The target is a Rieske domain-containing protein from Muribaculaceae.

Target sequence: MKAKFIGTAIALAICGMLNSCETVDDDRIPYNGVYIDLGNLSYWQIYGVHYLGDYNRFIKEDRIPSNFHYNVTAETGFGGVLLVTGIDNTPLAYDLSCPVEIKRNIRVQFNPDTRIATCPVCHSEYDVCEFGGSPISGDAKRHRWGLRPYVVVPAIDGGYKIRQR

Starting binder sequence: VSEEEILRKKLEYARYELIELIEEVIKFIEAIKEAREEADPEYIRRKARRFRDYVRRRLIRIILKLIELI

Modelled complex:
């Protein structure tokens, strides 16, 4: 009886290790640089994210968000930047481009109710709030292709800066 | 522990959650006041609608916890 329980525990541990060994490729979207300065607390309050389900998009060439000032050093990656609040209440950022389509203008769409990002072309789904942009369904899931992640770093002035790793 | 003590602690927890939510609302209102002369009015309206929906979800969750006590 105890050997049976030990064997079951070992099997469950091995299954967990095998699942964690499945590698998501989050490097399919081309490198294009990211720098978005929300380090000023007033800017972070307006353009940042503050609660689970909150999000924003930063696309310099389309002037998104409206009236957001992009200086010459600001860069919004390959397809733009998606900013969300993670389940631990920390801000998380990703490239907007779908890693299946790999086009600057094919961008995932975040649903604040489901907290899932979805590609409008291939319909692949990504978990951006808990599992680092990992694919949940569709072609992305089959190939283990995830969103390209960026870092969101606290600033001295009370806001955050979004940068490439 | 008595049932009365358990109820009192659960009511205090719900009160704390309500107070935190009110503070979030006040902070949001202050941010909107600072933003309205610089930010796009449509952006501000979308931000406000999303925040309203968030507040509604939080209130429903708190109410459901209170019903569970009864």
């Amino acid at each position: 009886m105890k050997a049976k329980f030990i064997g079951t525990a070992i099997a469950l541990a091995i299954c967990g290790m095998l699942n964690s060994c499945e590698t998501v490729d989050d490097d399919r979207i081309p490198y294009n640089g990211v720098y978005i300065d929300l380090g000023n607390l007033s800017y972070w309050q307006i353009y940042g994210v503050h609660y689970l389900g909150d999000y924003n998009r930063f696309i310099k060439e389309d002037r998104i968000p409206s009236n957001f000032h992009y200086n010459v050093t600001a860069e919004t990656g390959f397809g733009g930047v998606l900013l969300v609040t993670g389940i631990d209440n920390t801000p998380l950022a990703y490239d907007l481009s779908c890693p299946v389509e790999i086009k600057r203008n094919i961008r995932v769409q975040f649903n604040p109710d489901t907290r899932i990002a979805t590609c409008p072309v291939c319909h692949s789904e990504y978990d951006v709030c808990e599992f680092g942009g990992s694919p949940i369904s569709g072609d992305a899931k089959r190939h283990r292709w995830g969103l390209r992640p960026y870092v969101v770093v606290p600033a001295i002035d009370g806001g955050y800066k979004i940068r490439q790793r | 522990v008595s049932e009365e003590e358990i109820l009192r602690k659960k009511l205090e927890y719900a009160r704390y959650e309500l107070i935190e939510l009110i503070e979030e609302v006040i902070k949001f209102i202050e941010a909107i006041k600072e933003a309205r002369e610089e930010a796009d009015p449509e952006y501000i309206r979308r931000k406000a609608r999303r925040f309203r929906d968030y507040v509604r979800r939080r209130l429903i969750r708190i109410i459901l916890k209170l019903i569970e006590l009864i």

Every structure and binding outcome described here comes from computational prediction, and none has been measured.

## Variant 1

The binder substitutions K27→R, Y43→F and Y54→E together make a far poorer predicted binder, and the starting design remains the parent sequence. The model cannot place the variant reliably. In the parent, Y43 of helix 2 lies against target I46, Y47 and P65 and hydrogen bonds to target N56 and the I46 backbone, while binder Y54 rests on target Y51. Losing the hydroxyl at 43 or the ring at 54 could be responsible, whereas binder K27 has no stable contact to lose.

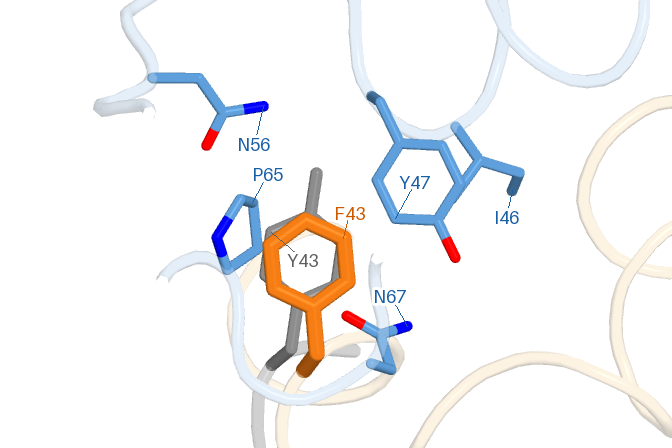
Binder Y43→F beside target I46, Y47, N56, P65 and N67, with the old side chain gray, the new one orange and target residues blue. Dashes in these pictures mark polar contacts in a single prediction; a bond that most other predictions lack is treated as absent in the text.

## Variant 2

With E38→M in the loop and Y54→V in helix 2, predicted affinity falls sharply. No dependable bound structure emerges. In the parent sequence, the backbone of binder E38 hydrogen bonds to target N67, which methionine could in principle also do. Valine, however, is short and branched, and may fail to reach target Y51 as the tyrosine does.

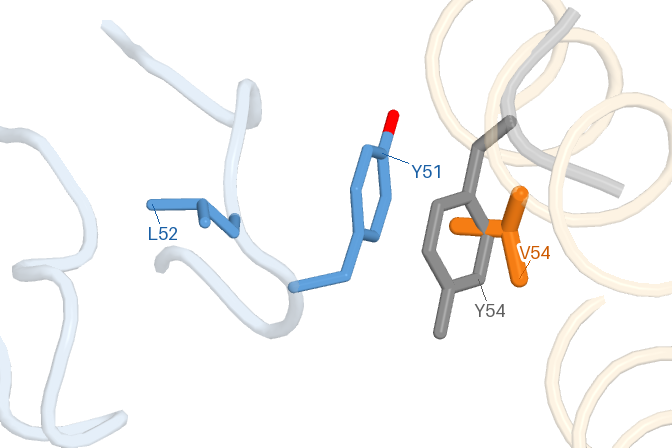
Binder Y54→V near target Y51 and L52, with the variant overlaid on the parent's pose.

## Variant 3

Combining A39→F, D40→E and R57→H gives a design that ranks far lower. Its position on the target is uncertain. In the parent loop, A39 only grazes target I46, Y47 and N67, and D40 hydrogen bonds to target S66; in helix 2, R57 forms a salt bridge with target D113. Larger side chains may crowd the loop, and a mostly neutral histidine would be a weak partner for the aspartate.

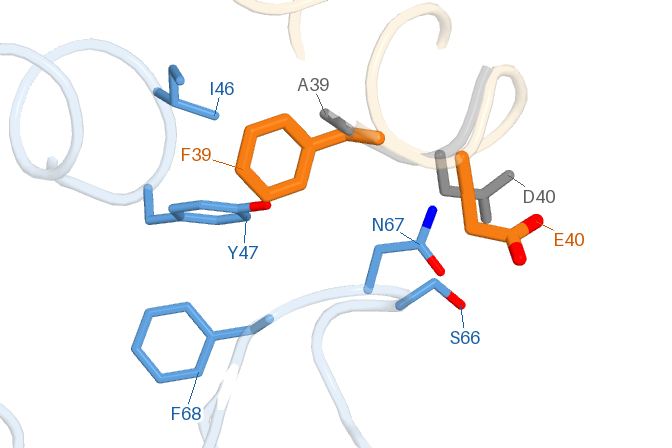
Binder A39→F and D40→E, overlaid on the parent's pose, with target I46, Y47, S66, N67 and F68.

## Variant 4

D40→Y and R50→H leave the design much less likely to bind, by the model. Both replace hydrogen-bonding residues, and no reliable complex is predicted. Binder D40 fits against target S66 and N67, where tyrosine may be too bulky. Binder R50 lies along target Y55 and bonds to its side chain and backbone, an arrangement the shorter, stiffer histidine may not reproduce.

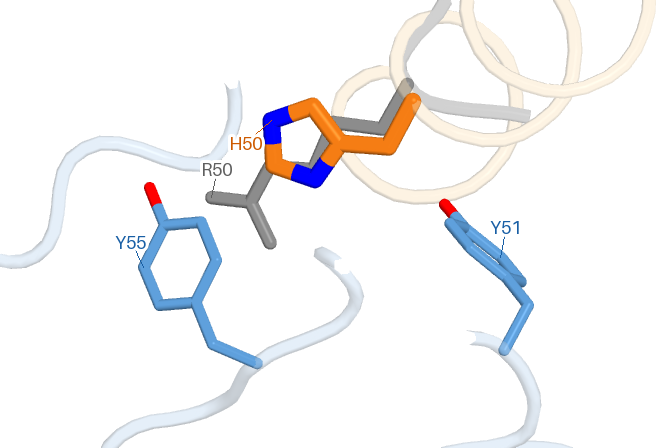
Binder R50→H with target Y51 and Y55, shown on the parent's pose.

## Variant 5

Predicted binding is improved by Y13→E, E24→Q and E38→I, and all three enter the parent sequence. In the binder loop, position 38 exchanges its backbone hydrogen bond to target N67 for nonpolar contact with target I46. In helix 1, Q24 brushes target H50 and Y51, and position 13 still has no stable partner. Binder E34 and R57 also settle against target S42 and D113, respectively. Covering I46 with a hydrophobic side chain is a plausible source of the gain, though its effect is not isolated.

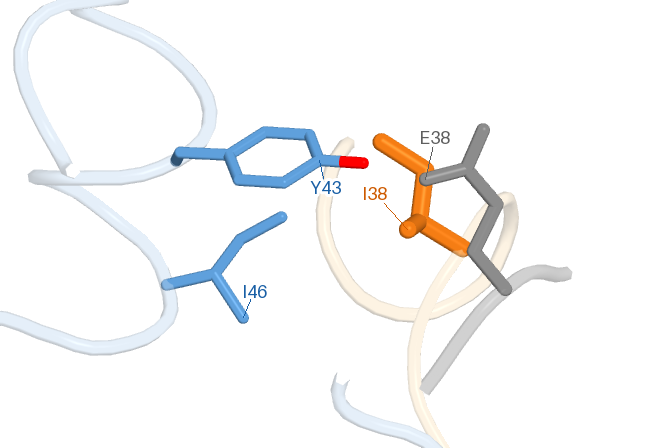
Binder E38→I with the target's Y43 and I46.

## Variant 6

A31→I and Q50→R raise predicted affinity, and both are carried forward. Where binder A31 scarcely reaches target Q45, the larger isoleucine rests against both Q45 and H50, probably filling space beside helix 1. Binder Q50 keeps the packing and side-chain hydrogen bond with target Y55 but gives up the bond to its backbone. Binder K47 takes over that bond, leaving the backbone of target I46, and adds a salt bridge with target D54. Either the added packing or this polar rearrangement could account for the improvement.

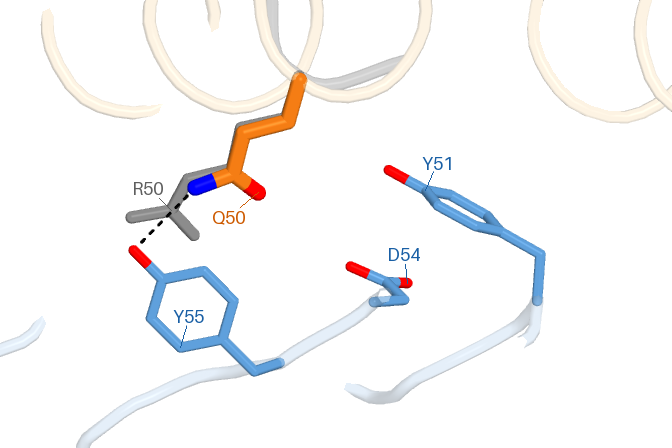
Binder R50→Q with target Y51, D54 and Y55.

## Variant 7

The set I31→S, D40→N and F51→I ranks far below the parent sequence. The model finds no convincing placement, so only the former contacts offer clues. Serine is probably too small to span target Q45 and H50, and isoleucine lacks the flat ring that binder F51 presents to target Y51. Asparagine keeps the size of binder D40 but alters its charge and its capacity to hydrogen bond with target S66 and N67.

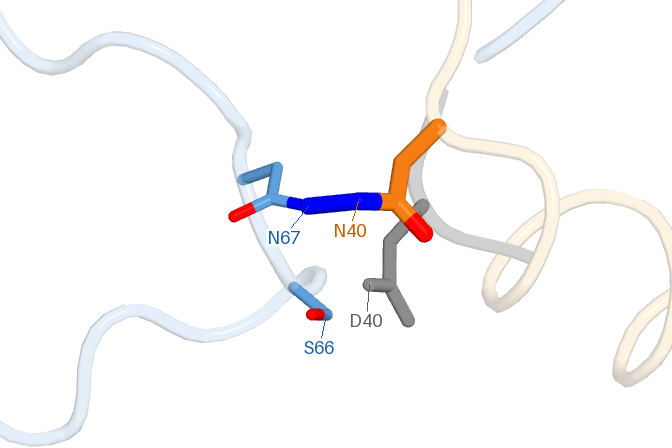
Binder D40→N with target S66 and N67.

## Variant 8

E34→L and E37→G yield a better predicted binder, which becomes the parent sequence. Position 34 in helix 1 loses a hydrogen bond to target S42, but the leucine spreads across target S42, Q45 and I46. This suggests that nonpolar coverage suits the target helix better than a charged group does. Binder position 37 makes no lasting contact before or after, although glycine could contribute by giving the loop more backbone freedom.

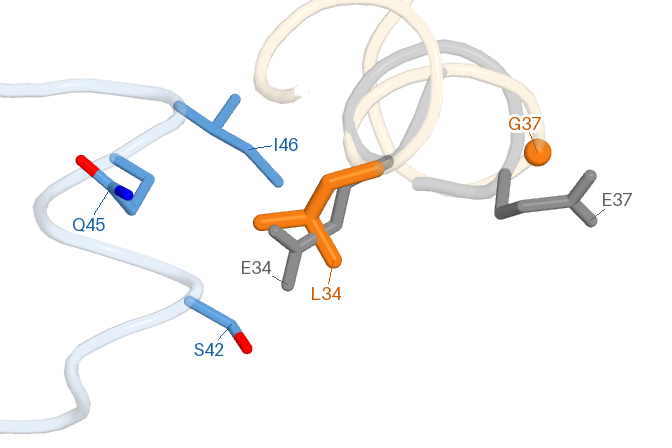
Binder E34→L and E37→G with target S42, Q45 and I46.

## Variant 9

After I60→R and L69→A, predicted binding is essentially unchanged, and the parent sequence is kept. Neither of these helix 2 positions engages the target in either design, which probably explains why both an added charge and a smaller side chain are tolerated.

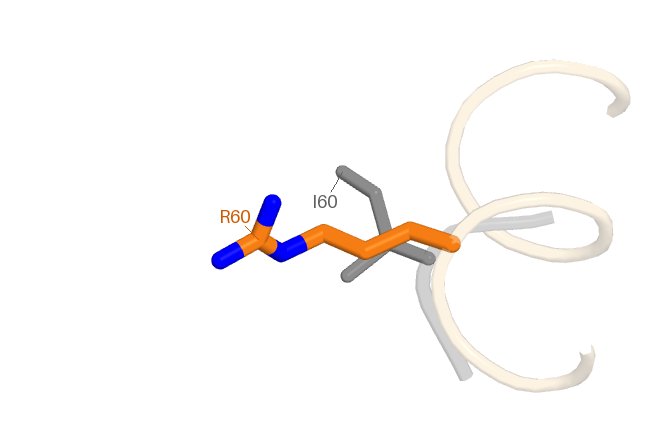
Binder I60→R, with no target residue near enough to draw.

## Variant 10

A35→L with R57→K strongly reduces predicted binding. The contacts do not explain the loss: binder L35 still meets target I46, and K57 retains both the packing and the salt bridge with target D113. Binder R46 even gains a hydrogen bond to target N56, and binder R61 no longer sits near the like charge of target R115.

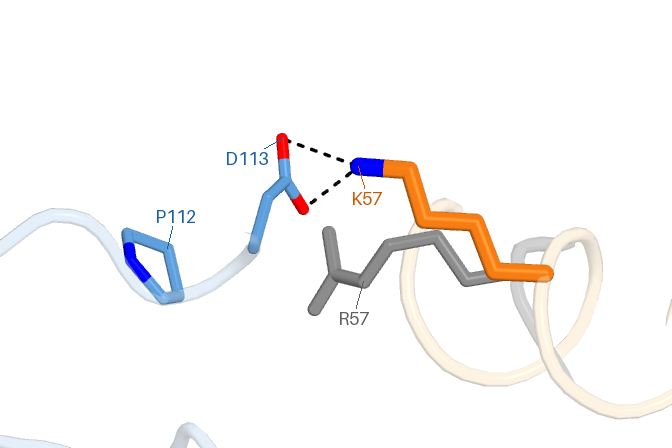
Binder R57→K with target P112 and D113.

## Variant 11

By the model, a binder carrying D40→E and Y43→K is much less likely to bind. It has no well-defined bound position. Lysine removes the aromatic ring that sits among target I46, Y47 and P65 and brings a charge to that largely nonpolar patch. Glutamate preserves the charge of binder D40, but its extra length may misplace the group that bonds to target S66.

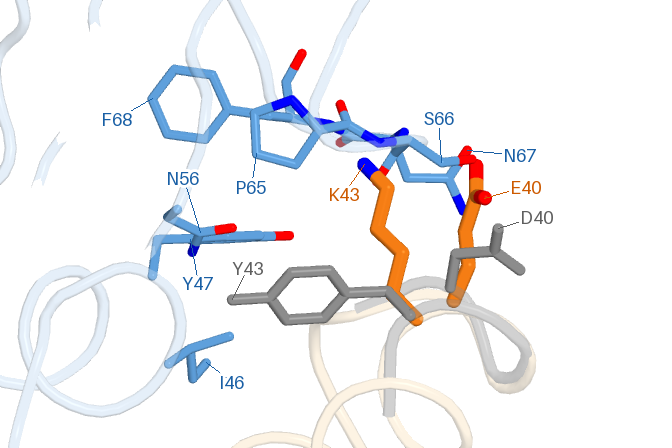
Binder Y43→K and D40→E, superimposed on the parent's pose, with target I46, Y47, N56, P65, S66, N67 and F68.

## Variant 12

Predicted affinity falls steeply with A35→V and Y43→F. Binder F43 lies against target Y47, N56 and P65, but it loses the tyrosine's hydrogen bonds to N56 and the I46 backbone, as well as its packing against I46. Binder V35 still contacts target I46, while binder L34 and I38 no longer do. The hydroxyl may hold this region in place, or a larger residue at 35 may wedge it apart. The first reading fits variant 1 and the second fits variant 10, so both remain open.

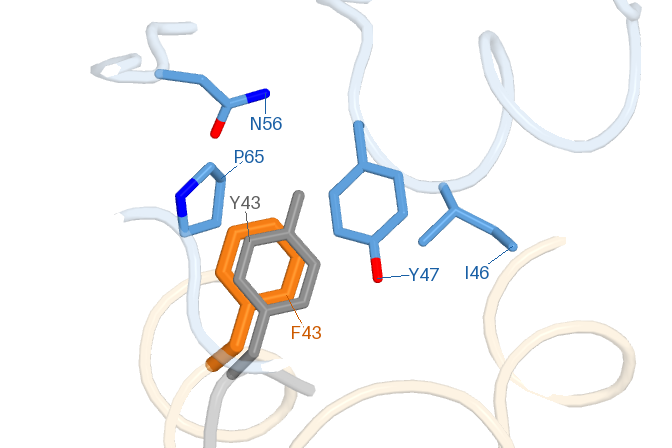
Binder Y43→F with target I46, Y47, N56 and P65.

## Variant 13

The pair L34→A and F51→H ranks lower than the parent sequence. Alanine only skims target Q45 and I46, whereas leucine covers both of them and S42. Binder H51 preserves the packing and backbone hydrogen bond that phenylalanine makes with target Y51. The contacts therefore point toward lost coverage at 34, although a cost from the more polar ring at 51 cannot be excluded.

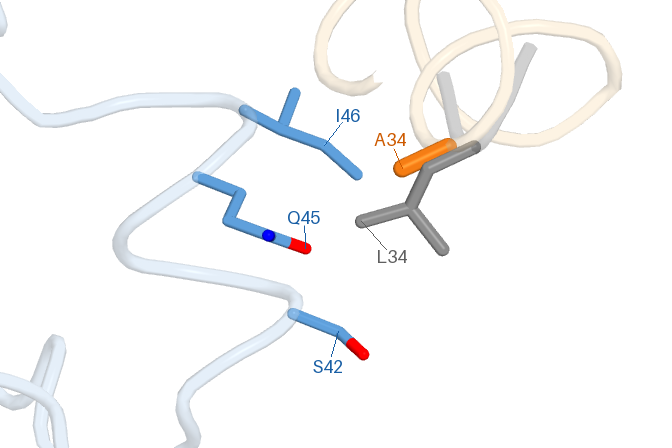
Binder L34→A with target S42, Q45 and I46.

## Variant 14

A39→T and R57→F make a poorer predicted binder. The threonine adds contacts, fitting against target I46 and Y47 and hydrogen bonding to Y47 and the S66 backbone. Binder F57, however, loses the salt bridge with target D113 and makes only slight contact with target R115. The lost charge pair may outweigh the gains in the loop, or those new contacts may be worth little.

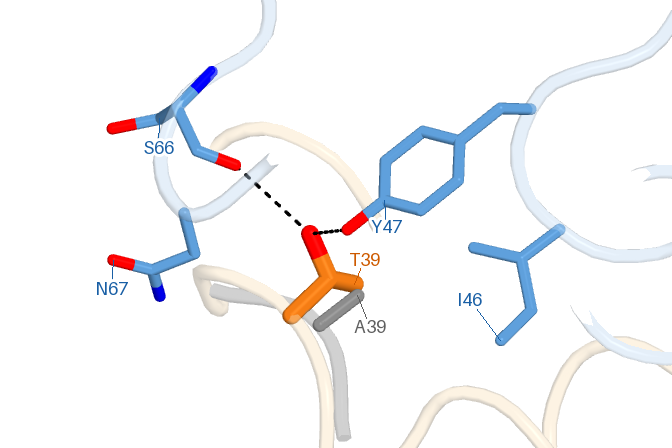
Binder A39→T with target I46, Y47, S66 and N67.

## Variant 15

R46→E, I60→R and L64→E leave the ranking about where it was, and none is adopted. Binder position 46 loses a marginal contact with target N56, while 60 and 64 remain free of stable contacts. Binder R61 is no longer close to the similarly charged target R115, with no evident net benefit. These peripheral helix 2 positions appear to tolerate changes in charge.

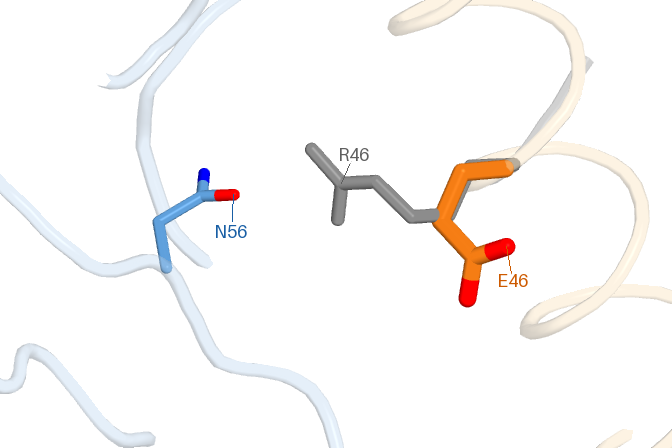
Binder R46→E with target N56.

## Variant 16

Predicted affinity holds about level with R36→K in the loop and D53→N in helix 2, so the parent sequence stands. Both are mild substitutions at positions without a consistent target partner. Binder Y43 gains packing against target N56, but this brings no noticeable advantage.

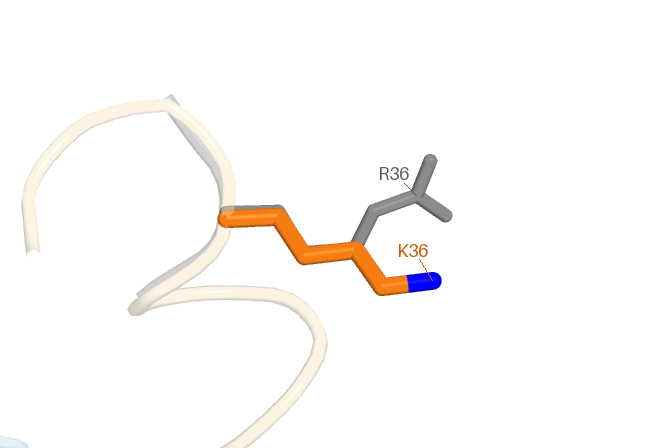
Binder R36→K, with no target residue close enough to show.

## Variant 17

A design with R56→K and I70→L ranks alongside the parent sequence and does not replace it. The substitutions conserve a positive charge in helix 2 and a hydrophobic residue at the C-terminus. Neither site holds a contact with the target, consistent with the neutral result.

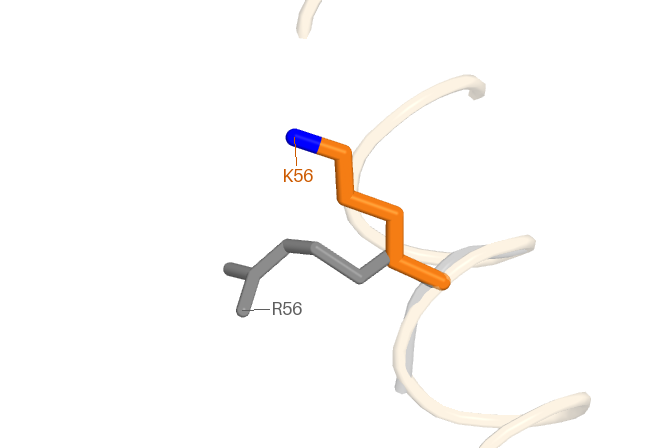
Binder R56→K, with no target residue within drawing range.

## Variant 18

With K47→A and Y54→F, predicted binding is greatly reduced. The model does not settle on a trustworthy complex. Alanine can make neither the salt bridge to target D54 nor the hydrogen bond to the target Y55 backbone that binder K47 provides, which is a likely cause. Binder F54 retains a ring that could meet target Y51, but every variant that replaces this tyrosine fares badly, so its hydroxyl may matter too.

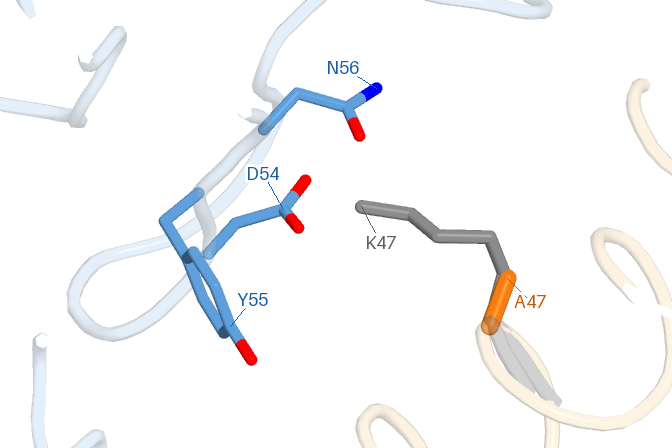
Binder K47→A with target D54, Y55 and N56, with the variant placed on the parent's pose.

## Variant 19

R46→E, Q50→R and D53→N produce no clear change in predicted affinity and are not retained. Binder E46 and N53 have no stable target contacts. The restored R50 reclaims the hydrogen bond to the backbone of target Y55, and binder K47 loses it. Arginine and glutamine thus seem comparably suitable at 50, which hints, without proving it, that A31→I supplies the gain in variant 6.

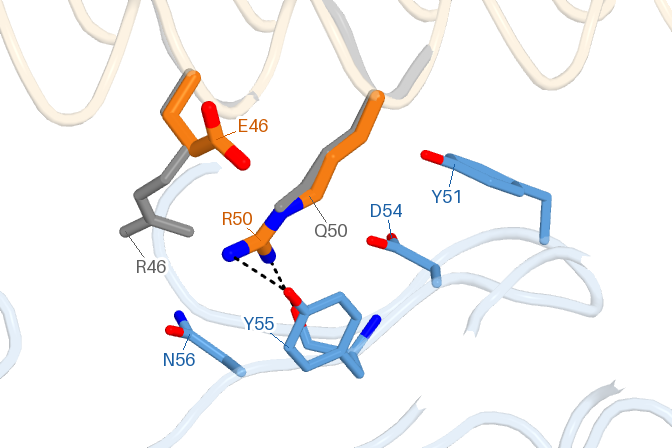
Binder Q50→R and R46→E with target Y51, D54, Y55 and N56.

## Final design and target preferences

The best design is variant 8, which carries Y13→E, E24→Q, A31→I, E34→L, E37→G, E38→I and R50→Q. It ranks far higher than the starting design, and its interface is predicted with confidence.

Final binder sequence: VSEEEILRKKLEEARYELIELIEQVIKFIEIIKLARGIADPEYIRRKARQFRDYVRRRLIRIILKLIELI

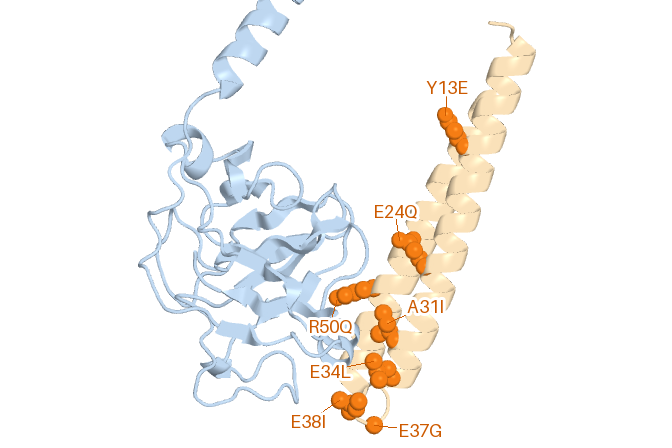
The whole final complex, with the target pale blue, the binder pale orange and side chains that differ from the start as orange spheres.

The predictions favor a hydrophobic binder surface over target S42, Q45, I46 and H50, supplied by I31, L34 and I38 around a small A35. Each improved variant adds nonpolar contact here, though always alongside other substitutions. Nearby, they favor a short acidic side chain at binder position 40 for target S66 and N67, and a tyrosine at 43, whose ring meets target I46, Y47 and P65 while its hydroxyl forms hydrogen bonds.

Along the rest of helix 2, the favored binder pairs positive charges with target aspartates, K47 with D54 and R57 with D113. It offers glutamine or arginine at 50 to target Y55, and the aromatic rings of F51 and Y54 to target Y51. Binder positions 36, 46, 53, 56, 60, 64, 69 and 70 accept the substitutions tried with little predicted effect.

The predictions disfavor designs that enlarge binder A35, shrink I31 or L34, put histidine at 50, or replace D40, Y43, K47, F51, Y54 or R57, even with similar residues. Because these substitutions occur only in combinations, the cost of each one is an inference.